The starting design is a 124-residue nanobody directed at CzrA, an HTH-type transcriptional repressor from Alphaproteobacteria. It sits with all three CDR loops against a largely helical face of the target. All structures and binding outcomes here are computed predictions, and none has been measured.

Target sequence: MATEHQLELAAAMFKALADPLRLRTLVLLAEKERGVSELAEIEAEKIGTVSARLKVLLTARLVKRRREGQNAIYSIADHHVLALVENAIDHACHH

Starting nanobody: QVQLQESGGGLVQAGGSLRLSCAASGRTSSSFIMGWFRQAPGKEREFVAAISLLTGSTYDADSVKGRFAISRDNAKNTVYLQMNSLKPEDTAVYYCAALKTLNIDRFIEDADYWGQGTQVTVSS

Predicted structure:
Amino acid sequence: MATEHQLELAAAMFKALADPLRLRTLVLLAEKERGVSELAEIEAEKIGTVSARLKVLLTARLVKRRREGQNAIYSIADHHVLALVENAIDHACHH
Amino acid sequence: QVQLQESGGGLVQAGGSLRLSCAASGRTSSSFIMGWFRQAPGKEREFVAAISLLTGSTYDADSVKGRFAISRDNAKNTVYLQMNSLKPEDTAVYYCAALKTLNIDRFIEDADYWGQGTQVTVSS
Repeated sequence: MATEHQLELAAAMFKALADPLRLRTLVLLAEKERGVSELAEIEAEKIGTVSARLKVLLTARLVKRRREGQNAIYSIADHHVLALVENAIDHACHH
Repeated sequence: QVQLQESGGGLVQAGGSLRLSCAASGRTSSSFIMGWFRQAPGKEREFVAAISLLTGSTYDADSVKGRFAISRDNAKNTVYLQMNSLKPEDTAVYYCAALKTLNIDRFIEDADYWGQGTQVTVSS
């Protein structure tokens, strides 16, 4: 039924979020759009590591990508993903 | 429901330094961005600096870049604005502000909570 498929899609999204480093990258993109080089600098990681993380987030539809010249610019996918991240962190911190 | 209290304002000579503090109380667990705005007499309030309480990322207005530094003390729910190389143009009431969302562009436009302000006066 449609409900079972919807639960599978939602579970896949939560699975993509179940990694602190992916969650941190997503939070940085929720703050403002950023390119891979900027993210790698902020997170003190190699560009390849950040690119692989972004691919997971993009496949899970948690972020979106646009071209700006030769650079890919990433942002949080939409306001629903933003709310999900904000609520999850707020709940987990219990304040 | 979040209360913000600024301190550290005062009179200082041009070229001097001040450190502003903003202590947050109440339901602070839902505030994700804190920062500072300022308003000079006869002018509109303008963004100065912000920090994400979650990531520690900082954001500065061009007019203060390189001179002001925002920081946080997570244990005290307090943010600081270190103001160096002060100019008479920096004279204003400085307001602490907080936003419950992660989006910095929303903070630059407006915030959810505001302090009452602290006066900074820079004399030549």

Numbering is sequential along each chain and follows no antibody scheme. In the binder's CDR2, Ser52, Thr55 and Tyr59 all hydrogen-bond to target Glu31, while Leu54 lies against target Val27 and Ile89. In CDR3, Leu102 nestles among target Val27, Ala30, Leu82 and Glu86, and Ile104 pairs its backbone with that of target Glu31. Target Glu86 also takes hydrogen bonds from the binder's Thr101 and the Leu102 backbone, and supports Phe32 of CDR1.

Each variant is compared with the parent sequence, meaning the best design so far. Mutations always refer to the binder.

## Variant 1: Y59T/L102G

With Y59T/L102G in place, predicted binding is far weaker than for the parent sequence. Threonine is probably too short for the hydrogen bonds that Tyr59 makes to target Glu31 and Arg34, and glycine removes the leucine that rests on target Val27, Ala30 and Leu82. The variant cannot be placed reliably on the target, so either loss could be responsible.

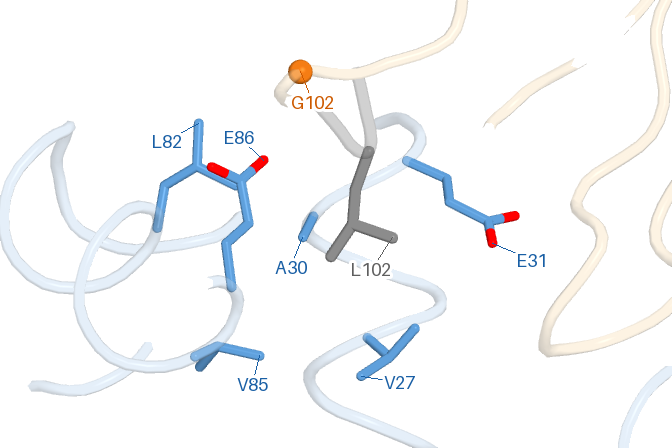
L102G laid onto the parent's pose, with the old side chain in gray, the new residue in orange and nearby target residues, including Val27, Ala30 and Leu82, in blue. Only one of the repeated predictions is pictured each time, with dashes for its possible hydrogen bonds; the discussion ignores those that don't recur across predictions.

## Variant 2: S29Y/L102R

Predicted affinity after S29Y/L102R is sharply reduced. In the parent, Ser29 of CDR1 only grazes target Asp90 and His95, whereas Leu102 occupies a mostly nonpolar patch. A long, charged arginine plausibly fits that patch poorly, although no dependable pose emerges and the tyrosine may contribute.

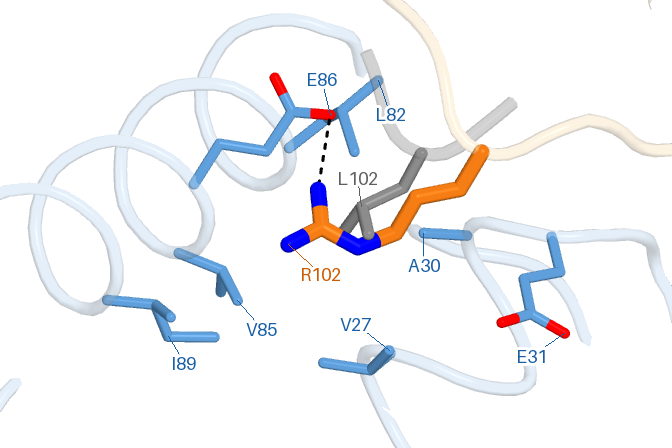
L102R among target residues including Val27, Ala30, Leu82 and Glu86.

## Variant 3: F32S/S52K

For F32S/S52K, the predicted outcome is a large loss of affinity. Serine removes the ring that leans on target Glu86, and lysine replaces a compact hydrogen-bond partner of target Glu31. Lysine might seem attractive beside a glutamate, but it also needs room. Crowding remains a guess, since the new binding geometry is uncertain.

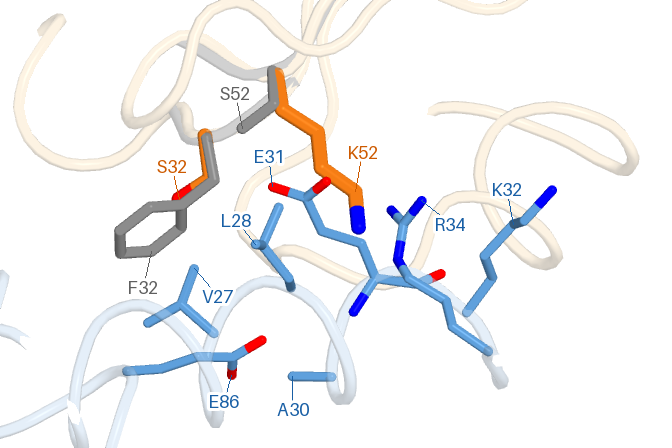
S52K and F32S laid onto the parent's pose, with target Glu31, Glu86 and their neighbours.

## Variant 4: T101V

With T101V in place, modelled binding is about the same as for the parent sequence. Valine keeps threonine's branched shape but lacks its hydroxyl, so the hydrogen bond to target Glu86 disappears. Binder Asn103 gains one to the backbone of target Ala30, which may compensate. The mutation is not carried forward.

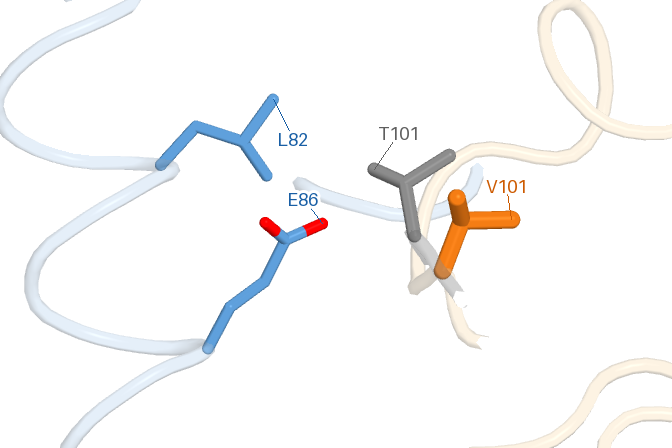
T101V beside target Leu82 and Glu86.

## Variant 5: S52K/N103H

Computed affinity after S52K/N103H falls steeply. Asn103 of CDR3 makes only glancing contact with target Ala30 and Glu31 in the parent, and the variant has no trustworthy pose. Both variants with lysine at position 52 fare badly, which casts suspicion on it, although each carries a second mutation.

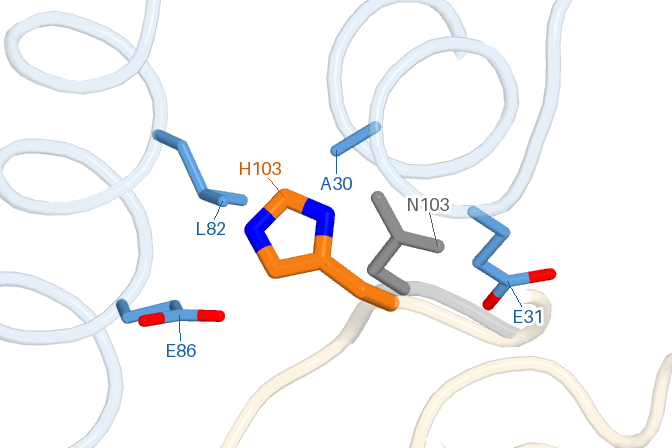
N103H laid onto the parent's pose, near target Ala30, Glu31, Leu82 and Glu86.

## Variant 6: F32L/L102F

For F32L/L102F, the prediction is a loss of affinity. Both original side chains touch target Glu86, and both replacements remain hydrophobic, yet no convincing bound arrangement appears. The drop is milder than in the earlier Leu102 variants, suggesting that nonpolar character helps but that shape also matters at one or both sites.

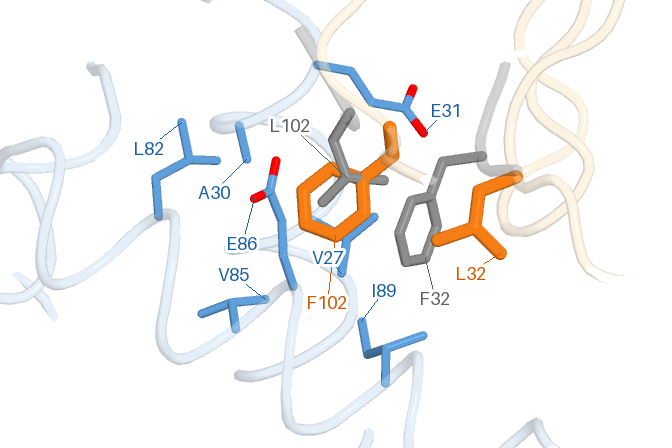
L102F and F32L with target residues including Val27, Leu82, Glu86 and Ile89.

## Variant 7: S30P/S57T

With S30P/S57T in place, predicted binding is stronger than for the parent sequence. In CDR1, Pro30 rests against target Asp90, which serine only brushes, and may stiffen the loop. In CDR2, Thr57 keeps light contacts with target Leu28, Glu31 and Arg34 and just reaches target Ile42. Binder Thr55 loses its packing against target Glu31. These small shifts do not show which mutation matters, and both enter the parent sequence.

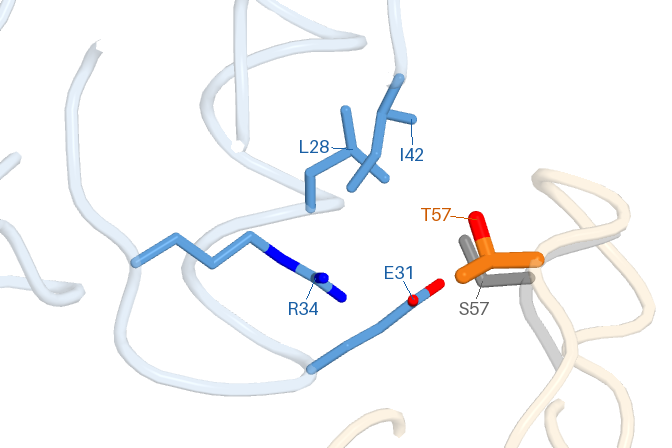
S57T near target Leu28, Glu31, Arg34 and Ile42.

## Variant 8: F32H/L102R

Expected affinity after F32H/L102R is greatly reduced. In the parent, Phe32 lies against target Glu86 and Ile89, and Leu102 holds its usual patch. Both replacements are more polar and probably suit these surfaces less well, though the variant's own contacts cannot be assigned with confidence.

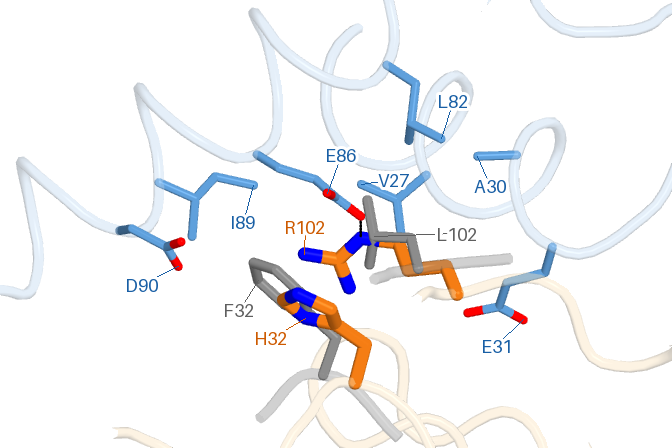
L102R and F32H with target residues including Val27, Leu82, Glu86 and Ile89.

## Variant 9: L102D

For L102D, the predicted outcome is a large loss of affinity. This single mutation shows that position 102 matters in its own right. No reliable pose is found, but aspartate would bring a negative charge against target Val27, Ala30 and Leu82, close to the target's acidic Glu86. Burying that charge is likely to be costly.

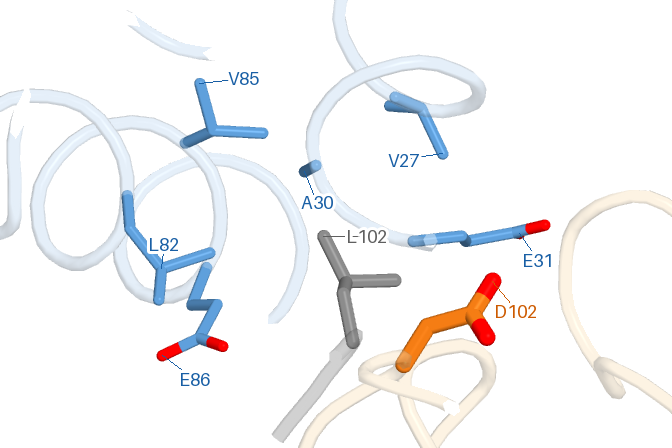
L102D laid onto the parent's pose, among target residues including Val27, Ala30, Leu82 and Glu86.

## Variant 10: T101R/D105R

With T101R/D105R in place, computed binding roughly matches that of the parent sequence. Arg101 packs against target Glu86 and forms a salt bridge with it, while Arg105 finds no lasting partner. CDR1 contacts shift too: Ser29 and Ser31 hydrogen-bond to target Asp90, Pro30 trades that residue for target Cys93, and Phe32 loses its packing on target Glu86. Gains and losses may cancel, and the parent stays.

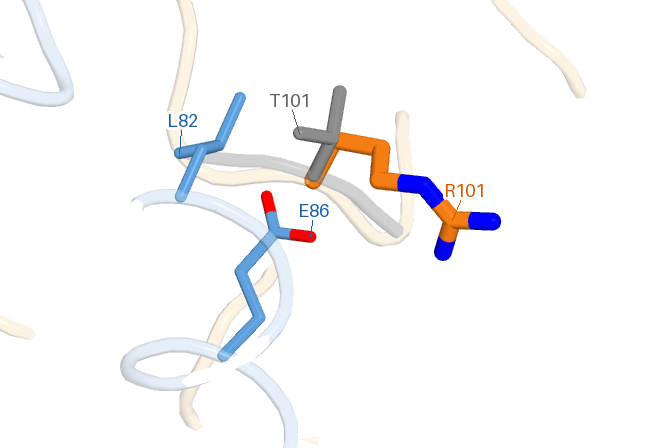
T101R beside target Leu82 and Glu86.

## Variant 11: D105E

Predicted affinity after D105E is essentially unchanged. The longer CDR3 side chain keeps its charge and still only skims target Glu31, as expected of a peripheral position. Binder Leu54 picks up contact with target Val27 without evident benefit, and the mutation is not kept.

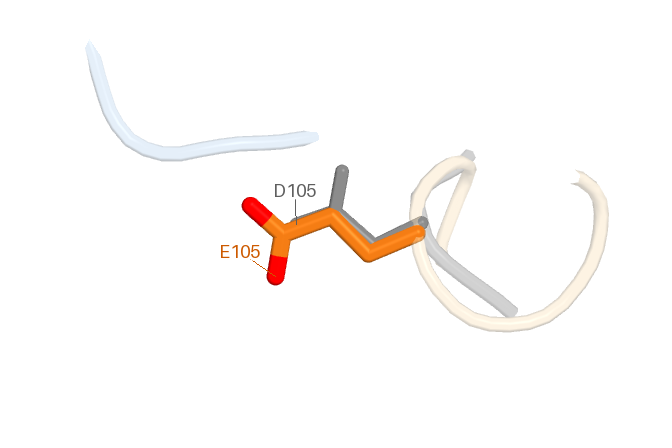
D105E, with no target residue near enough to be drawn.

## Variant 12: S52A

For S52A, the predicted outcome is a gain of affinity. Alanine gives up the hydrogen bond to target Glu31 and packs against it instead. Its CDR2 neighbours engage the same glutamate, Thr57 through a new hydrogen bond and Thr55 through renewed packing. In CDR1, Ser29 gains a hydrogen bond to target Asp90 as Pro30 loses its packing there.

Taken with the lysine variants, this suggests that position 52 needs small size more than polarity. S52A joins the parent sequence.

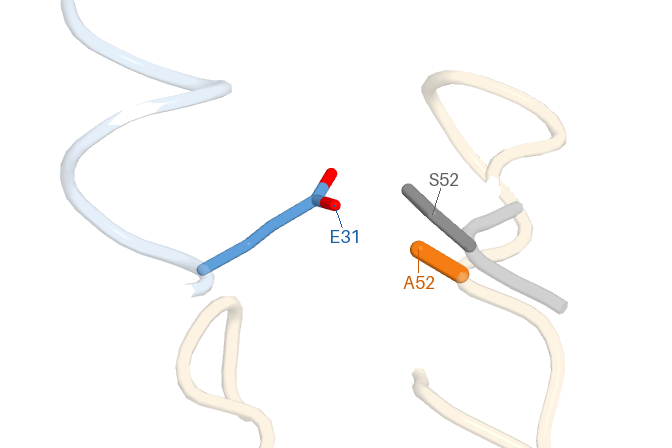
S52A beside target Glu31.

## Variant 13: R27P/R106Y

With R27P/R106Y in place, modelled binding stays level with the parent sequence. Binder position 27, in CDR1, has no persistent target contact as either residue. In CDR3, Tyr106 settles against target Leu82, which arginine only grazes, and binder Ser31 gains a hydrogen bond to target Asp90. The added contacts bring no clear advantage, and neither mutation is retained.

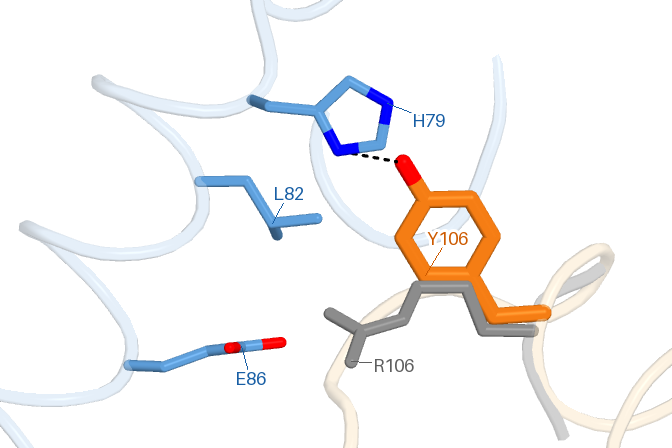
R106Y near target His79, Leu82 and Glu86.

## Variant 14: Y59W/R106W

Computed affinity after Y59W/R106W is much lower. Trp59 still lies against target Glu31, but loses tyrosine's hydrogen bonds to target Glu31 and Arg34 and its packing on target Lys32. Nearby, binder Thr55 loses its packing on target Leu28, while Thr57 gains some on target Glu31. Trp106 rests against target His79 and Leu82. Since an aromatic residue at 106 is tolerated in variant 13, losing Tyr59 is the likelier cause, though it is not isolated.

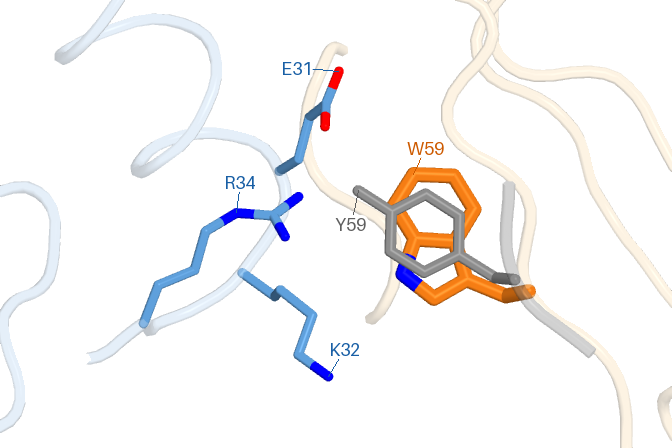
Y59W beside target Glu31, Lys32 and Arg34.

## Variant 15: L54I/L99G

For L54I/L99G, the prediction is a gain of affinity. Ile54 in CDR2 contacts target Ile89 just as leucine does, and position 99 in CDR3 has no stable target contact before or after. The contacts do not explain the gain, which might reflect side-chain fit or greater freedom at the base of CDR3. Both mutations pass into the parent sequence.

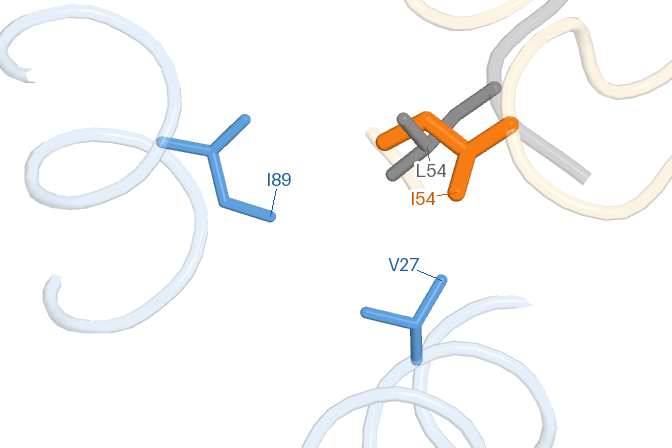
L54I near target Val27 and Ile89.

## Variant 16: P30S/A111P

With P30S/A111P in place, predicted binding is similar to that of the parent sequence. Restoring serine at binder position 30 reduces the packing on target Asp90 to a light touch. Position 111 in CDR3 makes no sustained contact as alanine or proline. The parent is kept.

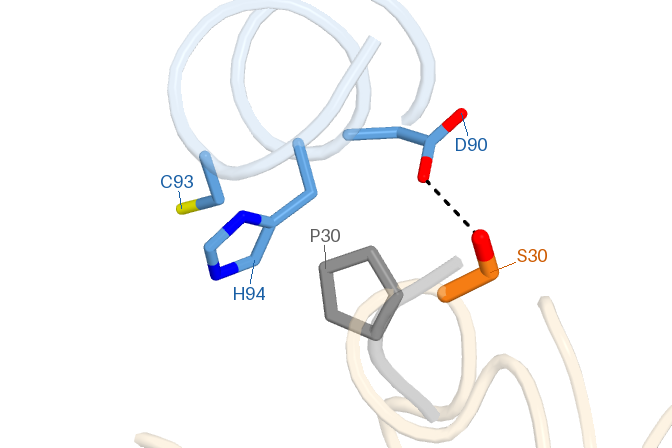
P30S, from P30S/A111P, near target Asp90, Cys93 and His94.

## Variant 17: P30S

Expected affinity after P30S alone is about the same. Ser30 hydrogen-bonds to target Asp90 in place of proline's packing. Proline thus seems dispensable here, hinting that S57T matters more in variant 7, although the surrounding sequence has since changed. The parent retains Pro30.

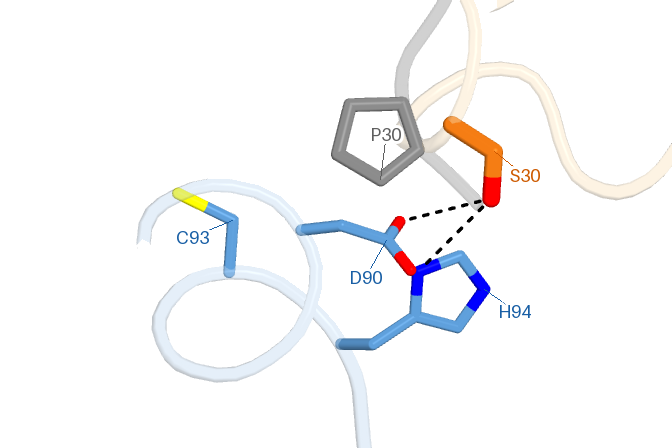
P30S alone, with target Asp90, Cys93 and His94.

## Variant 18: P30S/S31I

For P30S/S31I, the predicted outcome is no appreciable change in affinity. Ser30 only brushes target Asp90, and binder position 31 has no consistent partner as serine or isoleucine. The added hydrophobic side chain apparently finds nothing to cover, and neither mutation is adopted.

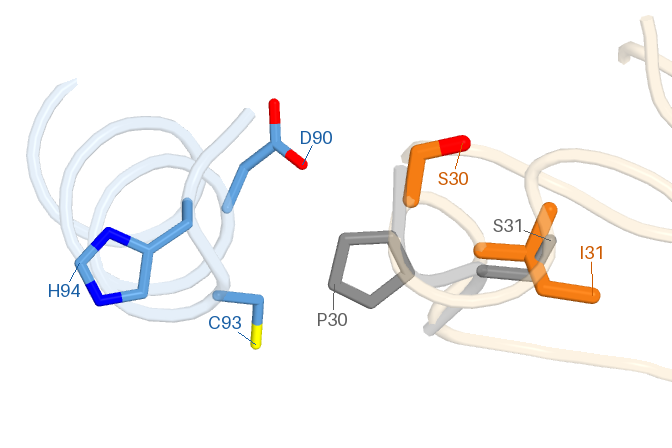
P30S and S31I near target Asp90, Cys93 and His94.

## The final design

The best design overall carries S30P/S52A/L54I/S57T/L99G. It is predicted to bind far more strongly than the starting nanobody, and its interface is modelled with confidence.

Final sequence: QVQLQESGGGLVQAGGSLRLSCAASGRTSPSFIMGWFRQAPGKEREFVAAIALITGTTYDADSVKGRFAISRDNAKNTVYLQMNSLKPEDTAVYYCAAGKTLNIDRFIEDADYWGQGTQVTVSS

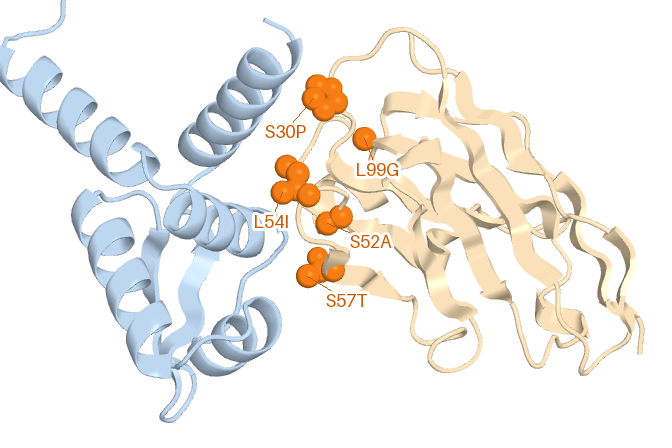
The whole final complex, with the target in pale blue, the binder in pale orange and side chains that differ from the start as orange spheres.

## What this target wants

The predictions favor a binder built around two sites. The first is the patch formed by target Val27, Ala30, Val85 and Glu86, which holds binder Leu102. Keep leucine there: aspartate alone is very damaging, and every variant containing glycine, arginine or phenylalanine at that position also fares worse. Binder Phe32, against target Glu86 and Ile89, seems worth preserving, though it is never changed alone.

The second is target Glu31, surrounded by hydrogen bonds from binder Thr55, Thr57, Tyr59 and the Ile104 backbone. Here the predictions favor a small alanine at 52 and probably threonine at 57 and tyrosine at 59, which also reaches target Arg34. Isoleucine at 54, against target Ile89, is favored jointly with glycine at 99.

Binder positions 30, 101 and 105 tolerate the alternatives tried, and extra contacts, even a salt bridge, do not ensure higher predicted affinity. The changes to avoid are charge at 102 and, on less direct evidence, a long side chain at 52 or replacement of Phe32 or Tyr59.